Fitting an antibody Fv to a charged helical surface

How can a binder cover exposed hydrophobic side chains when acids and bases lie right beside them? A helical site on the UPF0122 protein DCP51_01130, from Bacillota, poses this problem: burying nonpolar surface is favorable, but stripping water from a charge is costly unless a partner takes its place. Nothing here rests on a binding measurement; structures and outcomes alike are predicted.

Target: MDDKRAVICKLIDFYAGVLSTRQREVLELYYYEDFSLAEIAENLGITRQGVRDNIKHGEEALFDFEDKLGLIKKNVFISETAHRIIELTDNEKIKELASEIIVSCS

Starting Fv: VH: DVQLVESGGGLVQPGGSRKLSCAASGFTFDFSEMHWVRQAPEMGLEWVAYISLDGEEKYYGDTVKGRFTISRDNPKNTLFLQMTSLRSEDTAMYYCARDEPRMVDFGFLMQYWGQGTSVTVSS VL: NIMLTQSPSSLAVSAGERVTMSCKSTQSLLNEKLDADDLAWYQQKPGQSPKLLIYWASSRDSGVPDRFTGSGSGTDFTLTINSVQPEDLAVYYCHQSKNLATFGGGTKLEIK

The predicted pose of the binder on its target:
Amino acid sequence: MDDKRAVICKLIDFYAGVLSTRQREVLELYYYEDFSLAEIAENLGITRQGVRDNIKHGEEALFDFEDKLGLIKKNVFISETAHRIIELTDNEKIKELASEIIVSCS
Amino acid sequence: DVQLVESGGGLVQPGGSRKLSCAASGFTFDFSEMHWVRQAPEMGLEWVAYISLDGEEKYYGDTVKGRFTISRDNPKNTLFLQMTSLRSEDTAMYYCARDEPRMVDFGFLMQYWGQGTSVTVSS
Amino acid sequence: NIMLTQSPSSLAVSAGERVTMSCKSTQSLLNEKLDADDLAWYQQKPGQSPKLLIYWASSRDSGVPDRFTGSGSGTDFTLTINSVQPEDLAVYYCHQSKNLATFGGGTKLEIK
């Protein structure tokens, strides 16, 4: 079960490199550091409205990238399939390879 | 290209039941909060229901609470509205809508809407 | 329950004229955590689904012409169309999301 905050944090983890520097800074301060809008505005030398706009537009970009690229969806599918491979085999080398795939999805 | 297509409307007798569907495409349905909004003939908009990404949270407008159930099938990219105990005042165009991505502390905001499906409750 | 009252219920103007319409809430719509009002404006042209115009009382959604201006705070809000175009013929709804969701009754704009 995912809540919206968890989804947005996953999106930041996968896609932050394609955001503008300002969008990335604002999103990380808000979601990872739990700063208030006022604290972000003071930290970055911009207005509170500028902070809200950067959060909104940064989130829109993150959802847009997932809508088009599906990296999170593919990652989940690969991880779940690797877990199922572990369940279906007694071969220890196959389990080790599937476990490596799961670790790469973390 | 976001697309929402409602279906399942039609003529229903008072006290009857009807299940509406909304087929979604062009976006990550599993990551989207969804709404139903209705509009009676020549009337204004009325928010009907909300459902969270995973379907665990649901909220309803006061006029439909207890009679309508919102649900979703994420593998099939489909939103539903199960209506029971229908009344004449439930006659309306029913729209499904995708909530806009927002900071987790924001309220509802419906950026994308379907074309609607018409429900008429009449004897 | 938060109720929204829009006025006027309808009006007719000539193209190029300035239009102002009101939305009043029974409770403050200020979201104190976000320092923004949970008030939006939607446009519904004849035979069409609603379209988001304004959010946070004064922020234009992407692609919305700058002739649309939202203003106000707390309980009193205004939508202004600075120079009305023929394509602005529609019903305009305000919408609160401070507590679930409520639409106002709408203001119908006609072009003479």
């Amino acid at each position: 079960m995912d809540d919206k905050r968890a989804v947005i944090c996953k999106l930041i983890d996968f896609y932050a490199g394609v955001l503008s520097t300002r969008q990335r800074e604002v999103l990380e301060l808000y979601y990872y550091e739990d700063f208030s809008l006022a604290e972000i505005a003071e930290n970055l030398g911009i207005t509170r409205q500028g902070v809200r706009d950067n959060i909104k537009h940064g989130e829109e970009a993150l959802f847009d990238f997932e809508d088009k690229l599906g990296l999170i969806k593919k990652n989940v599918f690969i991880s779940e399939t690797a877990h199922r491979i572990i369940e279906l085999t007694d071969n220890e080398k196959i389990k080790e390879l599937a476990s490596e795939i799961i670790v790469s999805c973390s | 290209d976001v697309q929402l297509v409602e279906s399942g409307g039609g003529l229903v007798q008072p006290g009857g039941s009807r299940k509406l569907s909304c087929a979604a495409s062009g976006f990550t349905f599993d990551f989207s909060e969804m709404h139903w909004v209705r509009q009676a003939p020549e009337m204004g908009l009325e928010w009907v229901a909300y459902i969270s990404l995973d379907g665990e949270e649901k909220y309803y407008g006061d006029t439909v609470k207890g009679r309508f159930t919102i649900s979703r099938d994420n593998p099939k990219n489909t939103l539903f509205l199960q209506m029971t105990s229908l009344r004449s005042e439930d006659t309306a165009m029913y729209y499904c809508a995708r909530d806009e991505p927002r900071m987790v502390d924001f309220g509802f905001l419906m950026q994308y809407w379907g074309q609607g499906t018409s429900v008429t409750v009449s004897s | 329950n938060i109720m929204l009252t829009q006025s006027p219920s309808s009006l007719a103007v000539s193209a190029g004229e300035r239009v102002t319409m009101s939305c009043k809430s029974t409770q403050s719509l200020l979201n104190e955590k976000l320092d923004a009002d949970d008030l939006a404006w939607y446009q519904q042209k004849p035979g069409q689904s609603p379209k988001l115009l304004i959010y946070w009382a004064s922020s234009r959604d992407s692609g919305v012409p700058d002739r649309f201006t939202g203003s106000g705070s707390g309980t009193d809000f205004t939508l202004t169309i600075n120079s009305v175009q023929p394509e602005d013929l529609a019903v305009y709804y305000c919408h609160q999301s401070k507590n679930l969701a409520t639409f106002g009754g709408g203001t119908k704009l006609e072009i003479k």

Numbering runs sequentially along each chain, with no antibody scheme. Binder residues are marked VH or VL, and unmarked residues are the target's.

At the start, VH F31 rests against V7, F63 and E66, while VL Y55 and VL W56 lie along K56. Salt bridges join VH E33 to K4, VH R98 to D67, VH E100 to K56, and VL D35 to R48. Each variant is built on the template, the best design so far, and its swaps carry forward only if it scores above that template.

VH E33->R/VH R98->E scores below the template. Both charge reversals break a salt bridge: VH R33 now faces the positive K4, and VH E98 lets go of D67. A new bridge from VH D30 to K73 apparently cannot compensate.

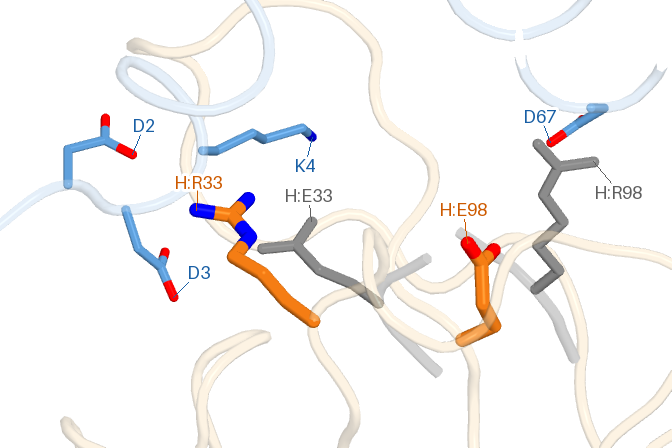
VH E33->R/VH R98->E near K4 and D67, with old side chains gray, new ones orange and target residues blue. These views use one predicted model apiece and draw its polar contacts as dashes; a bond that most other predictions lack is treated as absent in the text.

With VH F31->P/VL W56->Y, the design scores far below the template. No reliable pose emerges, so the new contacts are unknown. Proline removes the aromatic ring beside V7 and F63, and tyrosine offers R52 and K56 less surface than tryptophan; either could matter.

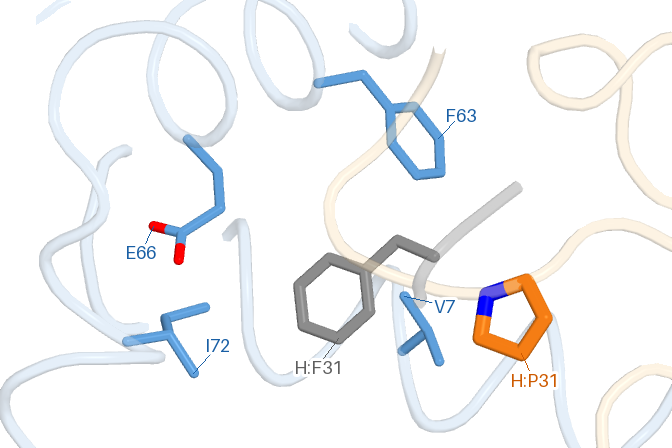
VH F31->P with V7, F63, E66 and I72.

The variant VH F27->W/VH R98->E/VH R102->N scores below the template. VH W27 gains packing against F63 and a hydrogen bond to D67, and VH N102 keeps the backbone bond to K4. However, D67 loses its bridge to VH R98 and its hydrogen bonds to VH T28, which probably outweighs the gain.

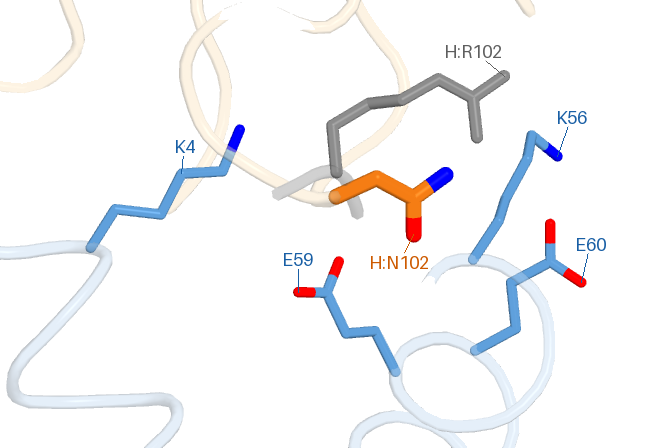
VH R102->N among K4, K56, E59 and E60.

Swapping VH L53->Y/VL Y55->G puts the score far below the template's. The complex cannot be modelled with confidence. Tyrosine may be too bulky where leucine meets V7, while glycine deletes a framework ring that supports K56.

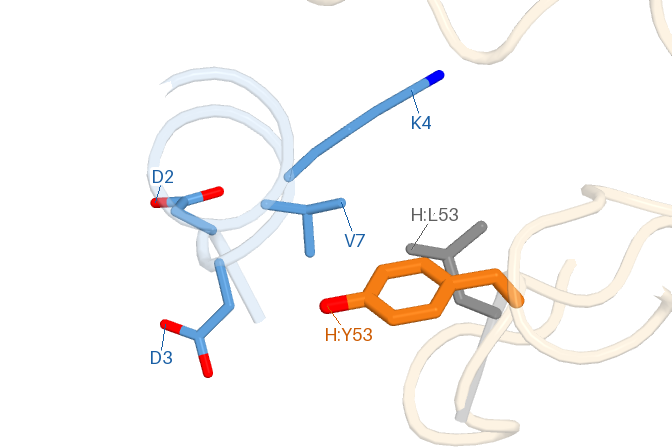
VH L53->Y beside D3, K4 and V7.

Next, VH F31->R/VH L53->F/VL K33->R scores far below the template, again without a dependable pose. The original VL K33 only grazes Y30 and L37, so suspicion falls on the VH swaps, which bring charge and bulk to the nonpolar surface around V7.

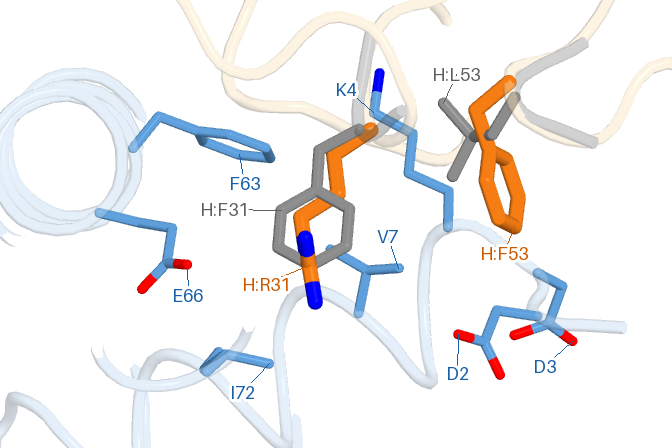
VH F31->R/VH L53->F laid onto the template's pose, near V7, F63 and E66.

VH L53->I/VH P101->S/VL L34->K scores far below the template. VH I53 meets D3 instead of V7, and VH S101 gives up proline's contact with F63. VL K34 retains L37 and adds a hydrogen bond to Y30, but the bridges to D67 and K56 vanish. Lost packing and lost charge pairing may both contribute.

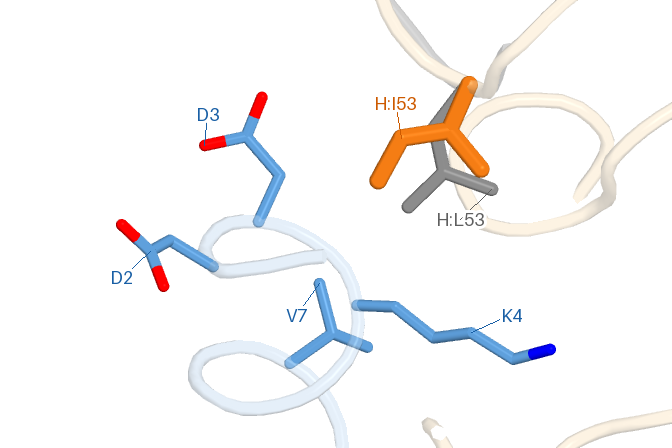
VH L53->I with D3, K4 and V7.

The pair VH R102->P/VL K33->E scores above the template and replaces it. Proline drops arginine's backbone bond to K4, but nearby VH M103 gains R52, and VH V104 gains I8 and a backbone bond to E59. VL E33 forms a backbone bond to R48. Meanwhile VH E100 leaves both K56 and the like-charged E60. Proline may shape the loop favorably, and an acid may suit the basic surroundings of R48, though their shares cannot be separated.

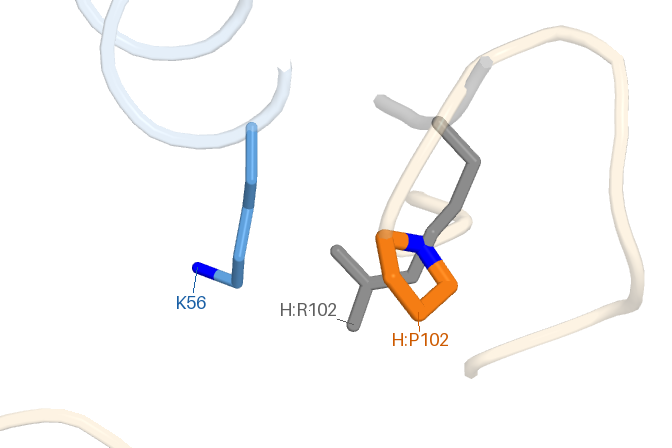
VH R102->P near K56, with the old binder laid onto the new pose.

On this new template, VH F31->I/VH F106->E/VL Y55->S scores far below. Isoleucine holds V7, F63 and E66 but misses I72, which the template's phenylalanine now reaches. VH E106 gains a bridge to K56, while VL S55 scarcely reaches that lysine. One added charge pair seems a poor exchange for aromatic packing.

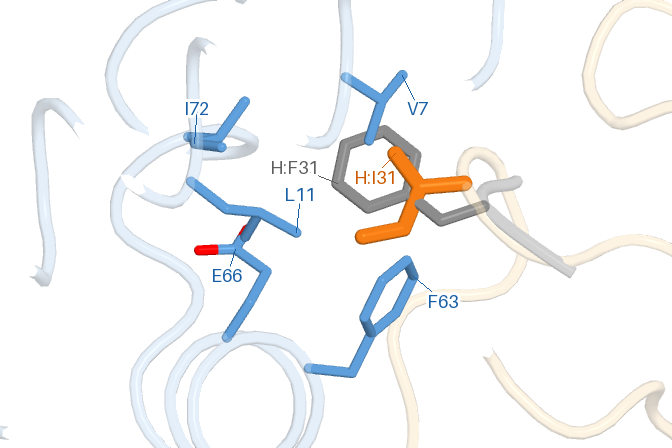
VH F31->I among V7, F63, E66 and I72.

VH E100->Q/VH M110->F scores above the template, and both swaps stay. Where glutamate has no lasting contact, VH Q100 hydrogen-bonds to K56; a neutral amide can plausibly do so without repelling E60. VH F110, like the methionine, stays off the target, so any effect is probably indirect. The pose also shifts, bringing VH P101 against E60 and F63 and VH P102 against K4, as VH M103 leaves Y30, R52 and I55.

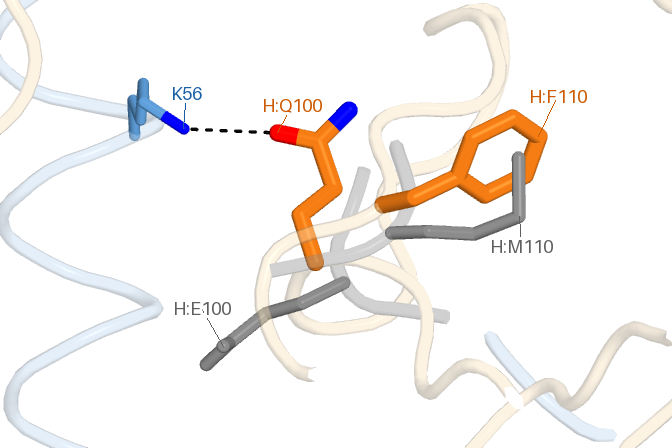
VH E100->Q/VH M110->F with K56.

Adding VH F108->W/VL D37->N/VL D61->E lifts the score above the template's, so all three carry forward. The direct contacts do not explain it: the first two positions have no stable target partner before or after, and VL E61 approaches the like-charged E60. Elsewhere VH F106 gains packing against R52, perhaps through loop rearrangement.

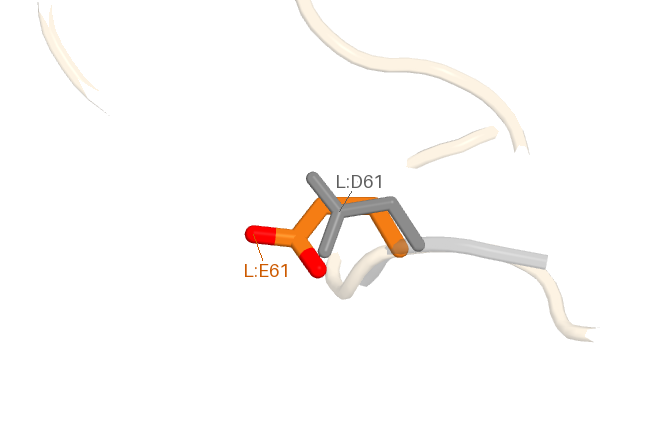
VL D61->E, with no target residue near enough to be drawn.

The variant VH V104->W/VH F106->E/VL E32->W scores far below the template. VH V104 fits against K4 and Y31, with backbone bonds to Y30 and Y31, whereas tryptophan merely leans on Y30. VH E106 abandons the ring's contacts with Y30, R52 and I55, and VL W32 loses a backbone bond to R48. Larger side chains evidently need not add contact.

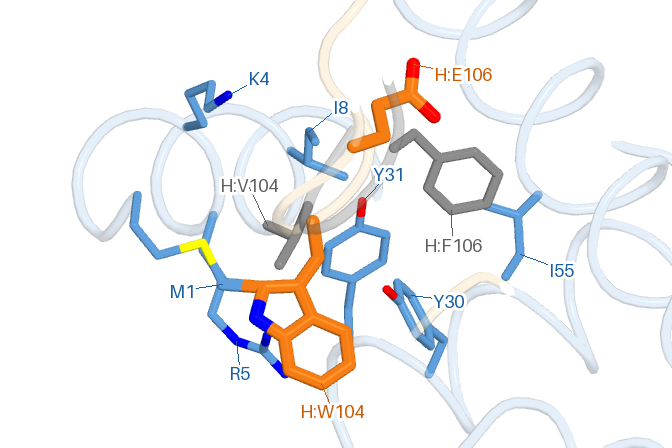
VH V104->W/VH F106->E near K4, Y30, Y31 and I55.

With VH P102->R/VL E33->D, the score falls far below the template's. The restored arginine loses proline's packing against K4 and F63, and its neighbors lose contacts too, including the VH Q100 bond to K56. Either acid at VL position 33 only brushes the target, so disturbance of the VH loop is the likelier cause.

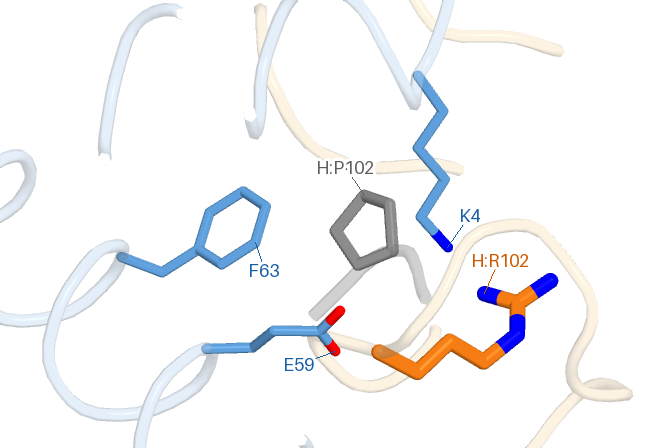
VH P102->R beside K4, E59 and F63.

VH F31->L/VL D35->R scores below the template. Leucine keeps V7 and F63 but falls short of E66 and I72, suggesting that hydrophobicity alone does not replace the ring. VL R35 still lies against R48, but now sets two positive charges together in place of a salt bridge.

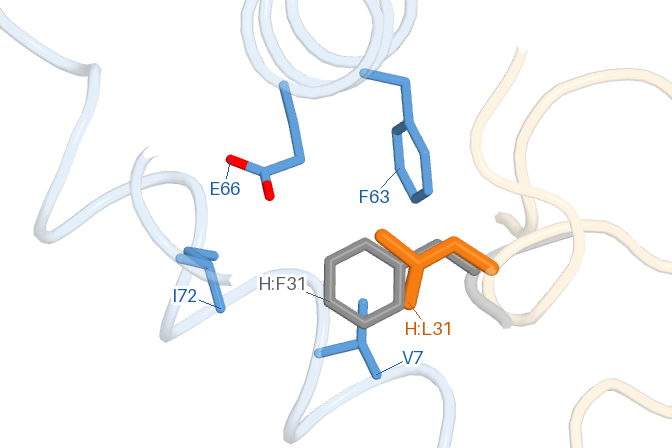
VH F31->L with V7, F63, E66 and I72.

Combining VH L53->Y/VH L109->F/VL D35->L gives a score far below the template's. VH Y53 trades K4 and V7 for D3, and VH F109 loses a faint touch on K56. VL L35 preserves packing against R48 and the backbone bond to R52, but cannot pair charges. The bridge from VH E33 to K4 also goes, so the damage is probably spread across both chains.

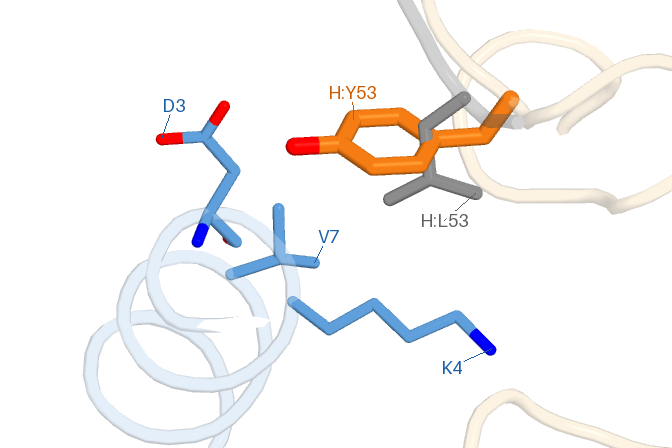
VH L53->Y near D3, K4 and V7.

The pair VH Q100->N/VL D35->G scores below the template. Asparagine, one methylene shorter, no longer bonds to K56. Glycine keeps the backbone bond to R52 but has no side chain for R48. Both prolines in the VH loop also shed their previous packing, and new contacts elsewhere seem insufficient to repay these losses.

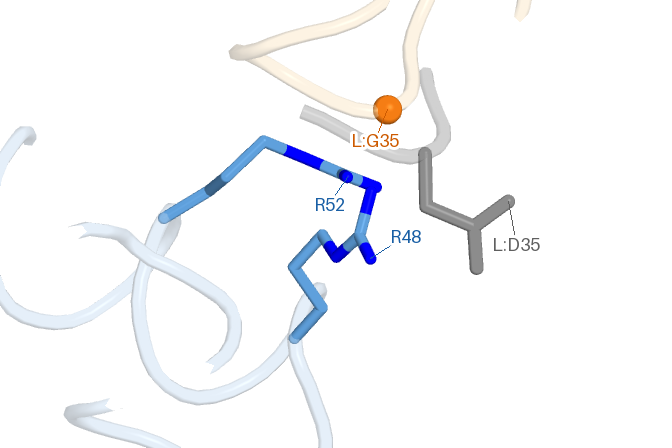
VL D35->G beside R48 and R52.

VH G26->R/VH E33->S scores below the template. The added arginine only skims D67, and serine forfeits the bridge to K4. VH D99 takes over that bridge, and VL E61 pairs with K56, yet VH F31 slips off F63 and hydrogen bonds to D67 and K56 disappear. Replacing a charge pair apparently does not preserve the fit around it.

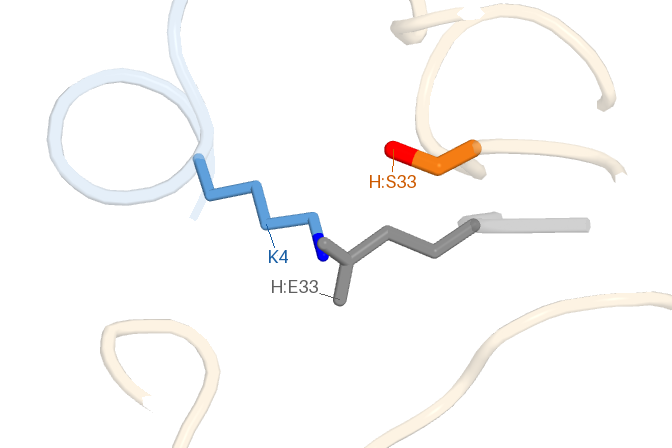
VH E33->S with K4.

The best design overall carries VH E100->Q/VH R102->P/VH F108->W/VH M110->F and VL K33->E/VL D37->N/VL D61->E. It scores far above the start, and its interface is predicted with confidence.

Final Fv: VH: DVQLVESGGGLVQPGGSRKLSCAASGFTFDFSEMHWVRQAPEMGLEWVAYISLDGEEKYYGDTVKGRFTISRDNPKNTLFLQMTSLRSEDTAMYYCARDQPPMVDFGWLFQYWGQGTSVTVSS VL: NIMLTQSPSSLAVSAGERVTMSCKSTQSLLNEELDANDLAWYQQKPGQSPKLLIYWASSRESGVPDRFTGSGSGTDFTLTINSVQPEDLAVYYCHQSKNLATFGGGTKLEIK

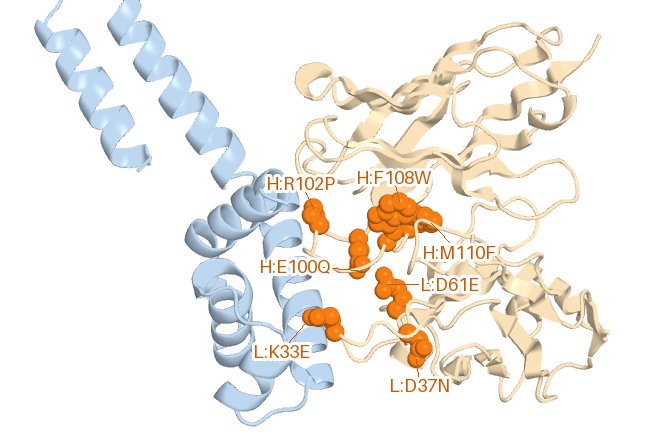
The whole final complex, with the target pale blue, the binder pale orange and side chains that differ from the start as orange spheres.

Against this target, the predictions favor closely fitted nonpolar side chains flanked by complementary charges, although every variant combines swaps, so each positional preference is an inference. For packing, they favor phenylalanine at VH 31 over V7, F63 and I72, leucine at VH 53, compact valine at VH 104, phenylalanine at VH 106, and aromatic rings at VL 55 and VL 56 along K56. For charge pairing, they favor acids at VH 33 and VL 35, facing K4 and R48, and arginine at VH 98, facing D67. In the central VH loop, they favor glutamine at 100, long enough to reach K56 and neutral near E60, followed by prolines at 101 and 102.

The predictions argue against reversing or removing the paired charges, trimming the contacting rings, putting an acid at VH 106, or forcing large aromatics into VH 53 and VH 104.